User: The target is a DUF2470 domain-containing protein from fabids.

Target sequence: MVYSSSTVLLKEEYQTAKVDLIAQFAKPVASHMNRDHAEDTRLIVQHSTSIPVDSAYMMDLDSLGFNVKAAYQGKTYKLRIPFPRRAEDRKDLKTLIVEMLRPGKCQKMEPHM

Starting minibinder: MIKLIVILSGDRIRLHIILENGDDEPIIIVTFRSYEPKEDNRENVLRFLKFLKDELSDEEAEELEKILEAALQ

Co-folded model of the target and the binder:
């Protein structure tokens, strides 16, 4: 069923009104992480995925996690790394990032198959 | 060919989805955790699909969506 007027505009307005407030800070935070904390980003990805990536570049982030391009064994992967919980504000982002760095030794590796 | 690899880890369930494009590079790795609420897991999938959409054909995106939805059930 095709709606030709106000219904379509309301759908777009609804999507805009549901903009994640954390996403407004995404570019400054990602740029800062990539410029000054690239090793931290790599470690977070390694901890979350159990993949010892060679490098990681934070592409974007939001209240639920972030998207990353990671290099591993000469290949590039696109990954989604979820936060352990929803971020409510920018202070939560800092706390979550620090938390994801600290529990690295609690991460268990899969047995080799 | 698209391959699905599911890895379950100890006290957290992690779902690693690997899509290989036939002969060389895997395109996509997704890690999920067994969190509550399940709505957040679904939203993470949707946000990842949006991130990937510009780099996948419509057919590839549709196939990936089906794979990810099945994995979340």
């Amino acid at each position: 069923m095709v709606y030709s007027s106000s219904t379509v505009l309301l759908k777009e307005e609804y999507q805009t009104a549901k903009v994640d407030l954390i996403a407004q800070f995404a570019k400054p935070v990602a740029s800062h992480m990539n410029r000054d904390h690239a090793e931290d980003t790599r470690l977070i990805v390694q901890h979350s995925t159990s993949i010892p990536v060679d490098s990681a570049y934070m592409m974007d982030l939001d209240s639920l996690g972030f998207n990353v391009k990671a290099a591993y064994q000469g290949k590039t992967y696109k990954l989604r790394i979820p936060f352990p919980r929803r971020a409510e504000d920018r202070k939560d982002l800092k706390t979550l990032i620090v938390e994801m760095l600290r529990p690295g030794k609690c991460q268990k590796m899969e047995p080799h198959m | 060919m698209i391959k699905l690899i599911v890895i379950l880890s100890g006290d957290r369930i992690r779902l690693h989805i690997i899509l290989e494009n036939g002969d060389d590079e895997p395109i996509i790795i997704v890690t999920f955790r067994s969190y509550e609420p399940k709505e957040d897991n679904r939203e993470n999938v949707l946000r990842f699909l949006k991130f990937l959409k510009d780099e996948l054909s419509d057919e590839e995106a549709e196939e990936l969506e089906k794979i990810l939805e099945a994995a979340l059930q």

All structures, and all verdicts on whether binding rises, falls or holds, are computed rather than measured.

Would H16F, E25V and F48P together be a gain or a loss? Binder H16 has no steady contact, E25 rests on target K75, and F48 on target K78, L79 and R80.

Expert: A large predicted loss, with no reliable pose. Proline probably disrupts the binder's first helix, though the three substitutions aren't separated.

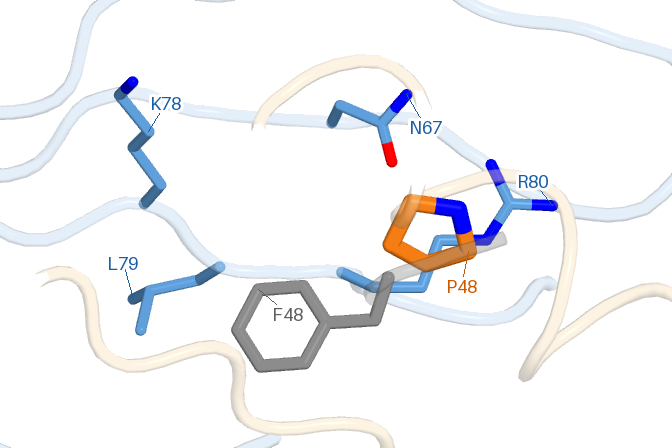
F48P near target K78, L79 and R80, with the old side chain gray, the new one orange and target residues blue. In every panel, a dashed line is a polar contact in that particular model; only those that persist from model to model count as bonds in the text.

User: Tell me whether S9I, at a position without steady target contact, is expected to gain or lose affinity.

Expert: Neither; predicted affinity is about unchanged. I9 only grazes target S50, probably too little to matter.

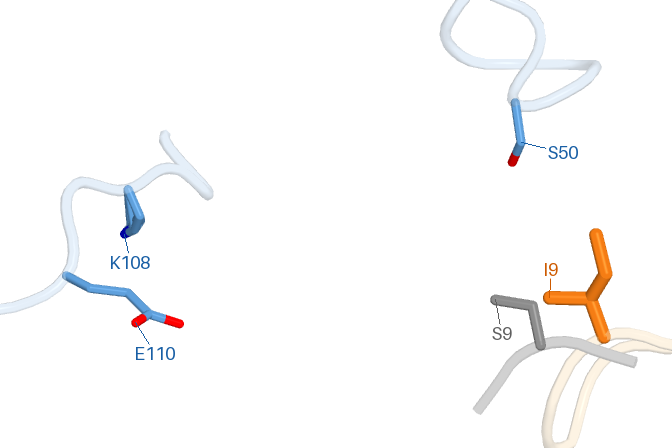
S9I near target S50, K108 and E110.

User: Is a variant with R14V, I28M, Y35S and N44S predicted to bind more or less avidly? R14 brushes target T49 and S50, I28 brushes K78, Y35 rests on P84, and N44 hydrogen-bonds to R80.

Expert: About equally avidly, as modelled. V14 and S35 lose contact, M28 grazes target K78 and L79, and S44 keeps the hydrogen bond. The pose shifts, and new strand contacts with target R80 and P82 may offset the losses.

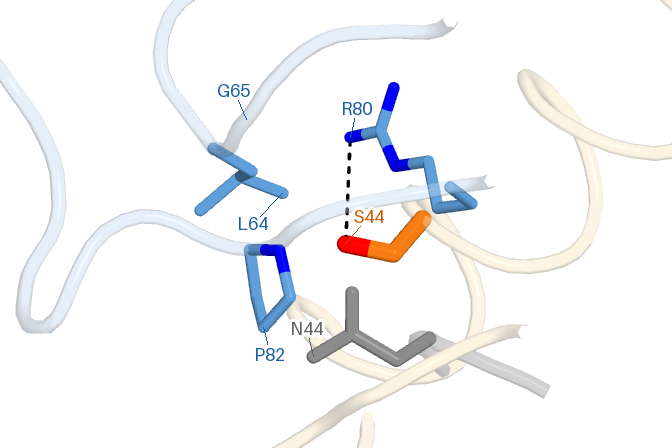
N44S near target L64, R80 and P82.

User: If built, would an E43D, F48Y, E55K variant beat the starting design? E43 contacts target L64, F48 lies against K78 through R80, and E55 salt-bridges K78.

Expert: Probably not; it is predicted to fall short, with no dependable pose. One plausible cause is repulsion between binder K55 and target K78.

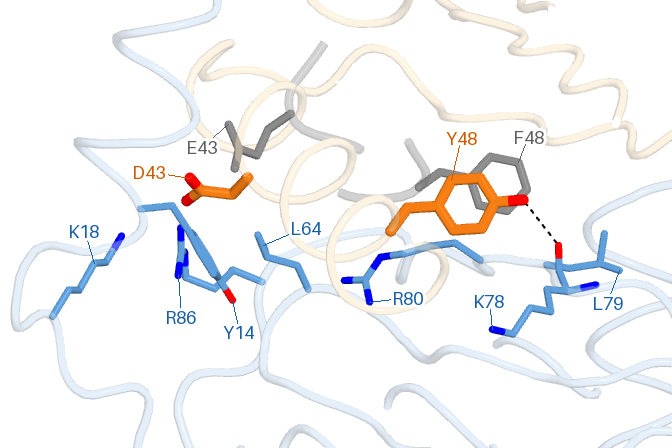
F48Y and E43D near target L64, K78 and R80.

User: Is an I28T, I29E, E55I variant expected to be a stronger binder? I28 grazes target K78, E55 salt-bridges it, and I29 bonds to its backbone while contacting Y77 and L79.

Expert: No, it is predicted to be far weaker, and its placement is uncertain. A charge replacing I29's hydrophobic contact may contribute.

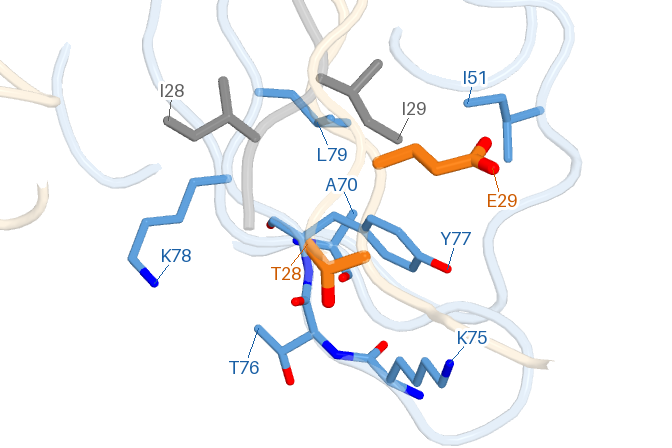
I29E and I28T, overlaid on the earlier pose, near target Y77, K78 and L79.

User: What do P26A, D40N, F51I and E55F do to the complex's computed strength? P26 grazes target T76, F51 contacts M59, N67 and K78, and binder D40 and E55 salt-bridge R86 and K78, respectively.

Expert: They are predicted to weaken it greatly. No trustworthy pose emerges, perhaps because both salt bridges and an aromatic contact go at once.

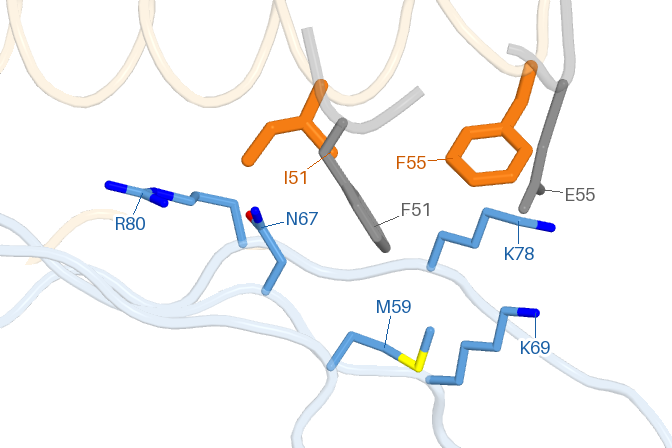
F51I and E55F, overlaid on the earlier pose, near target M59, N67 and K78.

User: Would R12Y be a gain or a loss? R12 has no steady target contact.

Expert: Neither, by prediction. The pose shifts, but Y12 also stays clear of the target.

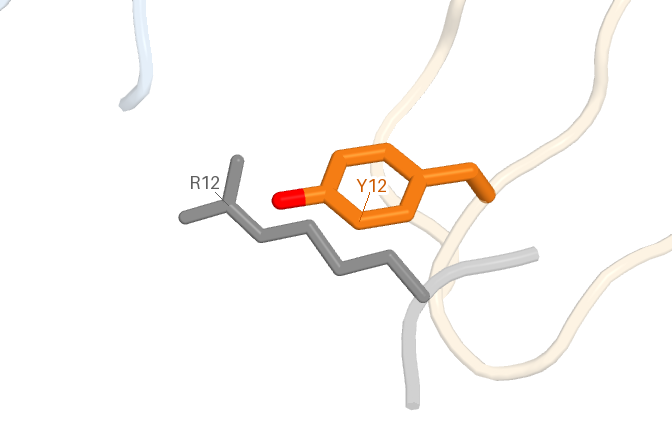
R12Y, with the old binder overlaid on the new pose and no target residue close enough to draw.

User: Tell me whether R12Y with P26S, T31I and D58E is expected to gain or lose affinity. R12 and D58 lack steady contacts, P26 grazes target T76, and T31 grazes S48, T49, R80 and P82.

Expert: It gains predicted affinity and becomes the current lead. I31 settles against target S48 and P82, and binder I29 and I31 both gain backbone hydrogen bonds to target R80. S26 brushes target K78, while Y12 and E58 make no steady contact. Better strand pairing through T31I is plausible, but that substitution isn't isolated.

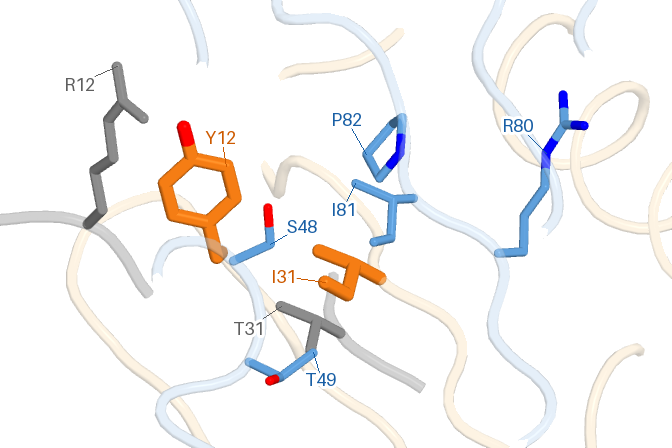
T31I and R12Y with target S48, R80 and P82.

User: With I28M alone, is the current lead predicted to bind more or less avidly? I28 grazes target K78.

Expert: More avidly, as modelled, so M28 is kept. It still only grazes K78, while binder R47 gains packing on target R80 and contacts with target K75 and R86 drop away. The contacts don't clearly explain the gain.

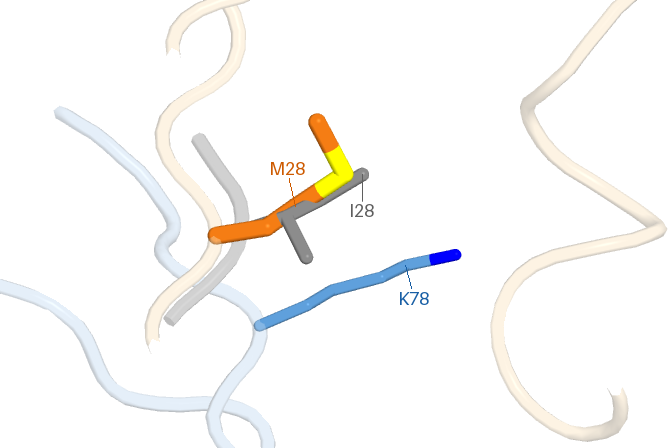
I28M beside target K78.

User: If built, would an S9I, V30G, R33G, E58D variant beat the current lead? V30 rests on target R80 and R33 on P84; the others lack steady contacts.

Expert: Probably not; it is predicted to fall far short. In a shifted pose, G30 makes backbone bonds to target K78 and R80, G33 merely brushes P82, and binder R14 loses target T49. The glycines probably remove packing and loosen the strand.

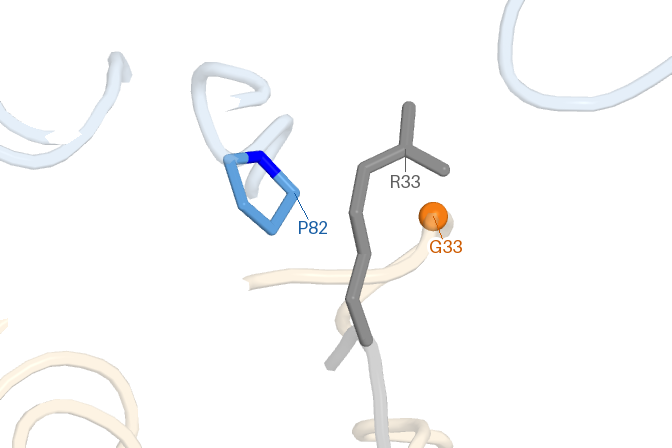
R33G near target P82, with the old binder overlaid on the new pose.

User: Is an S9I, E43Y, N44A variant expected to be stronger than the current lead? S9 has no steady contact, E43 touches target L64, and N44 hydrogen-bonds to R80.

Expert: Yes, stronger by prediction, and all three carry forward. The pose shifts: Y43 hydrogen-bonds to target D20 and lies against D62 and L64, A44 just brushes R80, and binder R47 gains a salt bridge to target D60. I9 makes no steady contact. Tyrosine likely suits this acidic patch better than glutamate, though N44A may contribute.

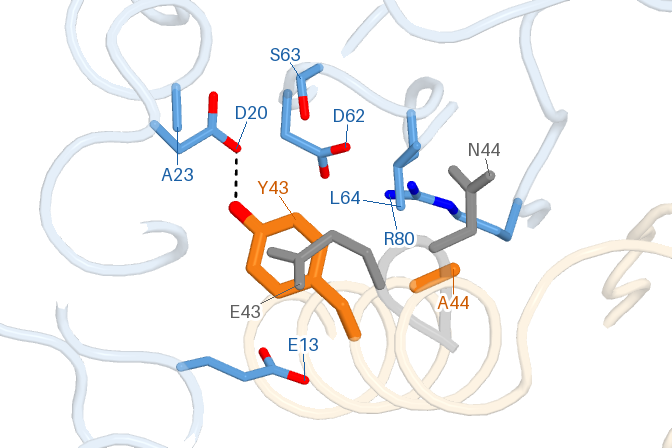
E43Y and N44A near target D20, D62, L64 and R80.

User: What do M28E, F48W and K53E do to the complex's modelled strength? M28 grazes target K78, F48 contacts K78 through R80, and binder K53 has no steady partner.

Expert: They weaken it greatly in the prediction. W48 contacts target R80 and bonds to K78's backbone but no longer packs against K78 or L79. E28 skims target Y77 and K78, and E53 stays free. Tryptophan may be too bulky here, though the blame could be shared.

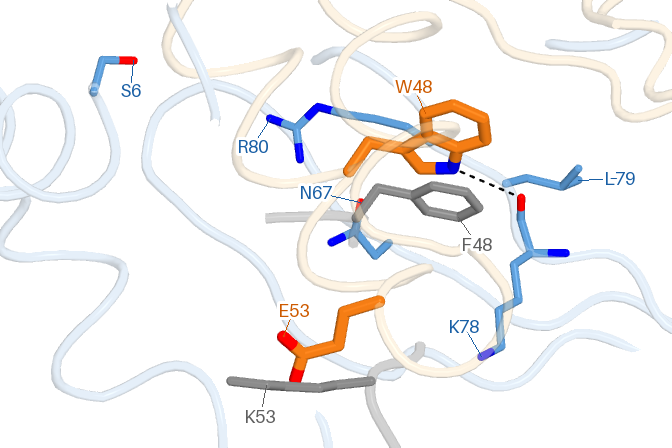
F48W and K53E with target K78, L79 and R80.

User: Would I31L be a gain or a loss? I31 contacts target S48 and P82 and bonds to R80's backbone.

Expert: A predicted loss. L31 keeps those contacts, so they don't explain it. Beta-branched isoleucine may simply support the strand better.

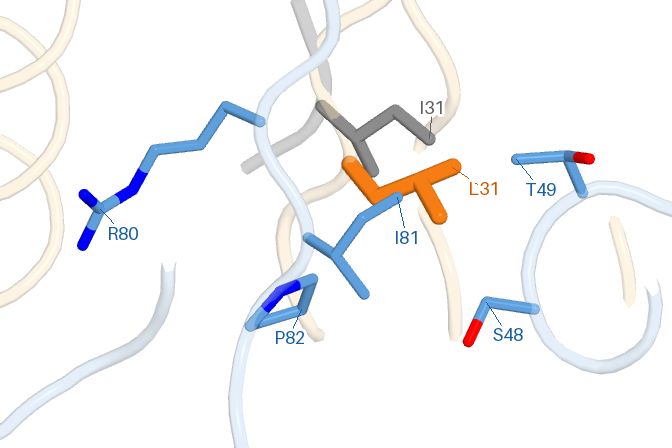
I31L near target S48, R80 and P82.

User: Tell me whether I27Y is expected to gain or lose affinity. I27 rests on target Y77 and bonds to K78's backbone.

Expert: It gains predicted affinity and becomes the current lead. Y27 keeps both contacts and adds target K75, although binder E25 loses its salt bridge there. Binder R33 also gains target P82. The larger ring probably covers more of this surface.

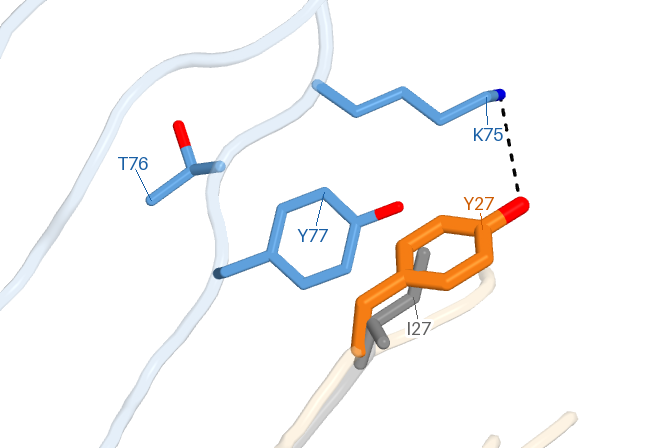
I27Y near target K75, T76 and Y77.

User: Is a Y12Q, I29E, R33K, E55D variant predicted to bind more or less avidly? Y12 now contacts target P82, I29 packs against T49, Y77 and L79, R33 meets P82 through P84, and E55 salt-bridges K69 and K78.

Expert: Far less avidly, as modelled. The pose shifts, and E29 keeps its backbone bonds but loses its packing. Q12 only grazes target S48, D55 retains K78 but not K69, and binder K33 stays engaged. Both variants containing I29E fare badly, suggesting a hydrophobic requirement, though neither isolates it.

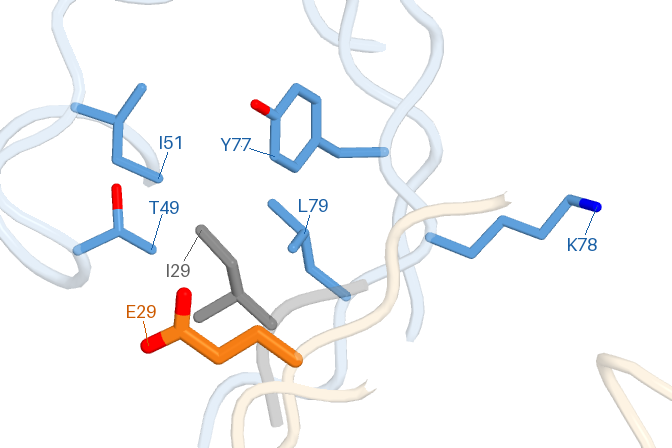
I29E near target T49, Y77 and L79.

User: If built, would L46F beat the current lead? L46 has no steady target contact.

Expert: Probably not; they are predicted to be about even. F46 just reaches target Q15, apparently too lightly to help.

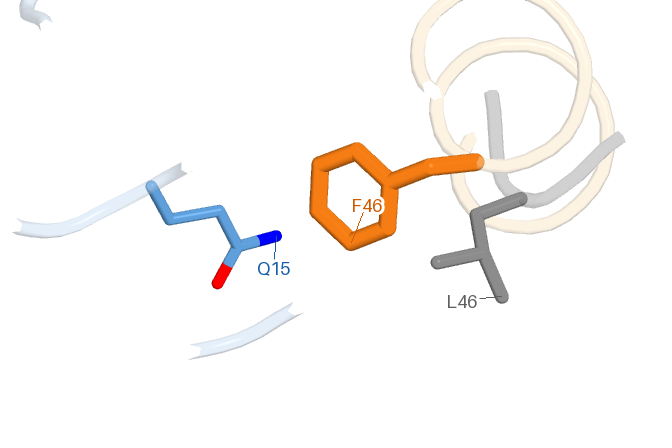
L46F beside target Q15.

User: Is a Y12K, S26G, R33K, E39R variant expected to be a stronger binder? Y12 contacts target P82, S26 grazes K78, R33 meets P82 through P84, and binder E39 has no steady partner.

Expert: No, far weaker by prediction. K12 and K33 lose contact, G26 brushes target Y77, and binder Y27 loses its hold on target K75 and K78. Binder R39 and R42 reach target E13, which apparently cannot repay the lost strand contacts.

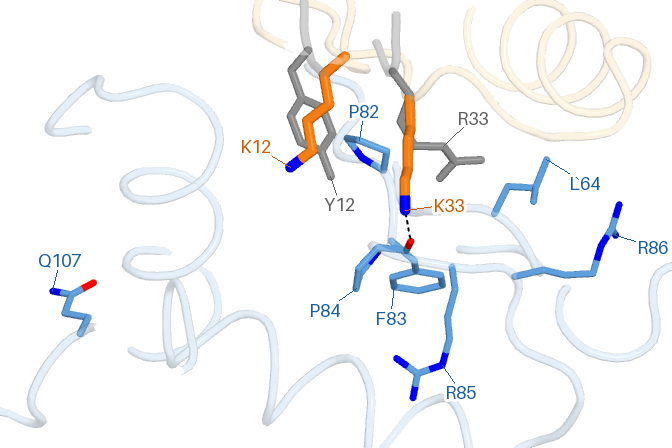
R33K and Y12K with target P82, F83 and P84.

User: Which design is best overall, and what does this target want?

Expert: The lead that acquired I27Y, predicted to bind far better than the start: MIKLIVILIGDYIRLHIILENGDDESYMIVIFRSYEPKEDNRYAVLRFLKFLKDELSEEEAEELEKILEAALQ

It carries S9I, R12Y, P26S, I27Y, I28M, T31I, E43Y, N44A and D58E, and its interface is confidently modelled.

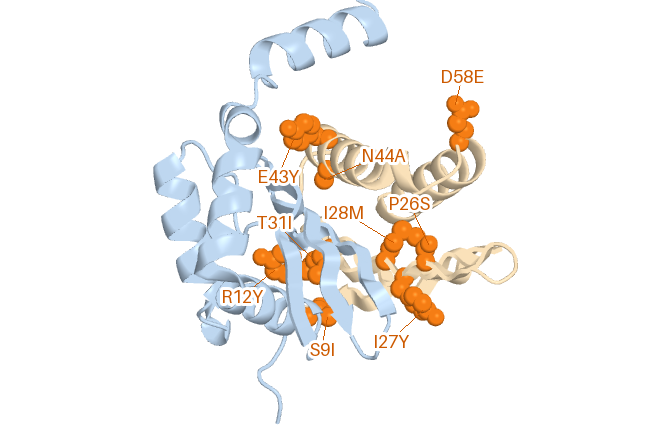
The final complex, with the target pale blue, the binder pale orange and substituted side chains as orange spheres.

The predictions favor a binder strand that pairs with the backbone of target K78 and R80, carrying an aromatic at 27, a hydrophobe at 29 and isoleucine rather than leucine at 31. Methionine is favored at 28 for unclear reasons. Alongside, binder Y12 and R33 cover target P82, and binder R14 bonds to target S48 and T49.

On the helix, they favor Y43 and R47 against the acidic patch around target D62, phenylalanines at 48 and 51 beside target K78, and acids at 40 and 55 facing target R86, K69 and K78.

They disfavor charge at 29, glycines in the pairing strand, replacing F48 and removing the acid at 55, although those warnings all come from combined substitutions.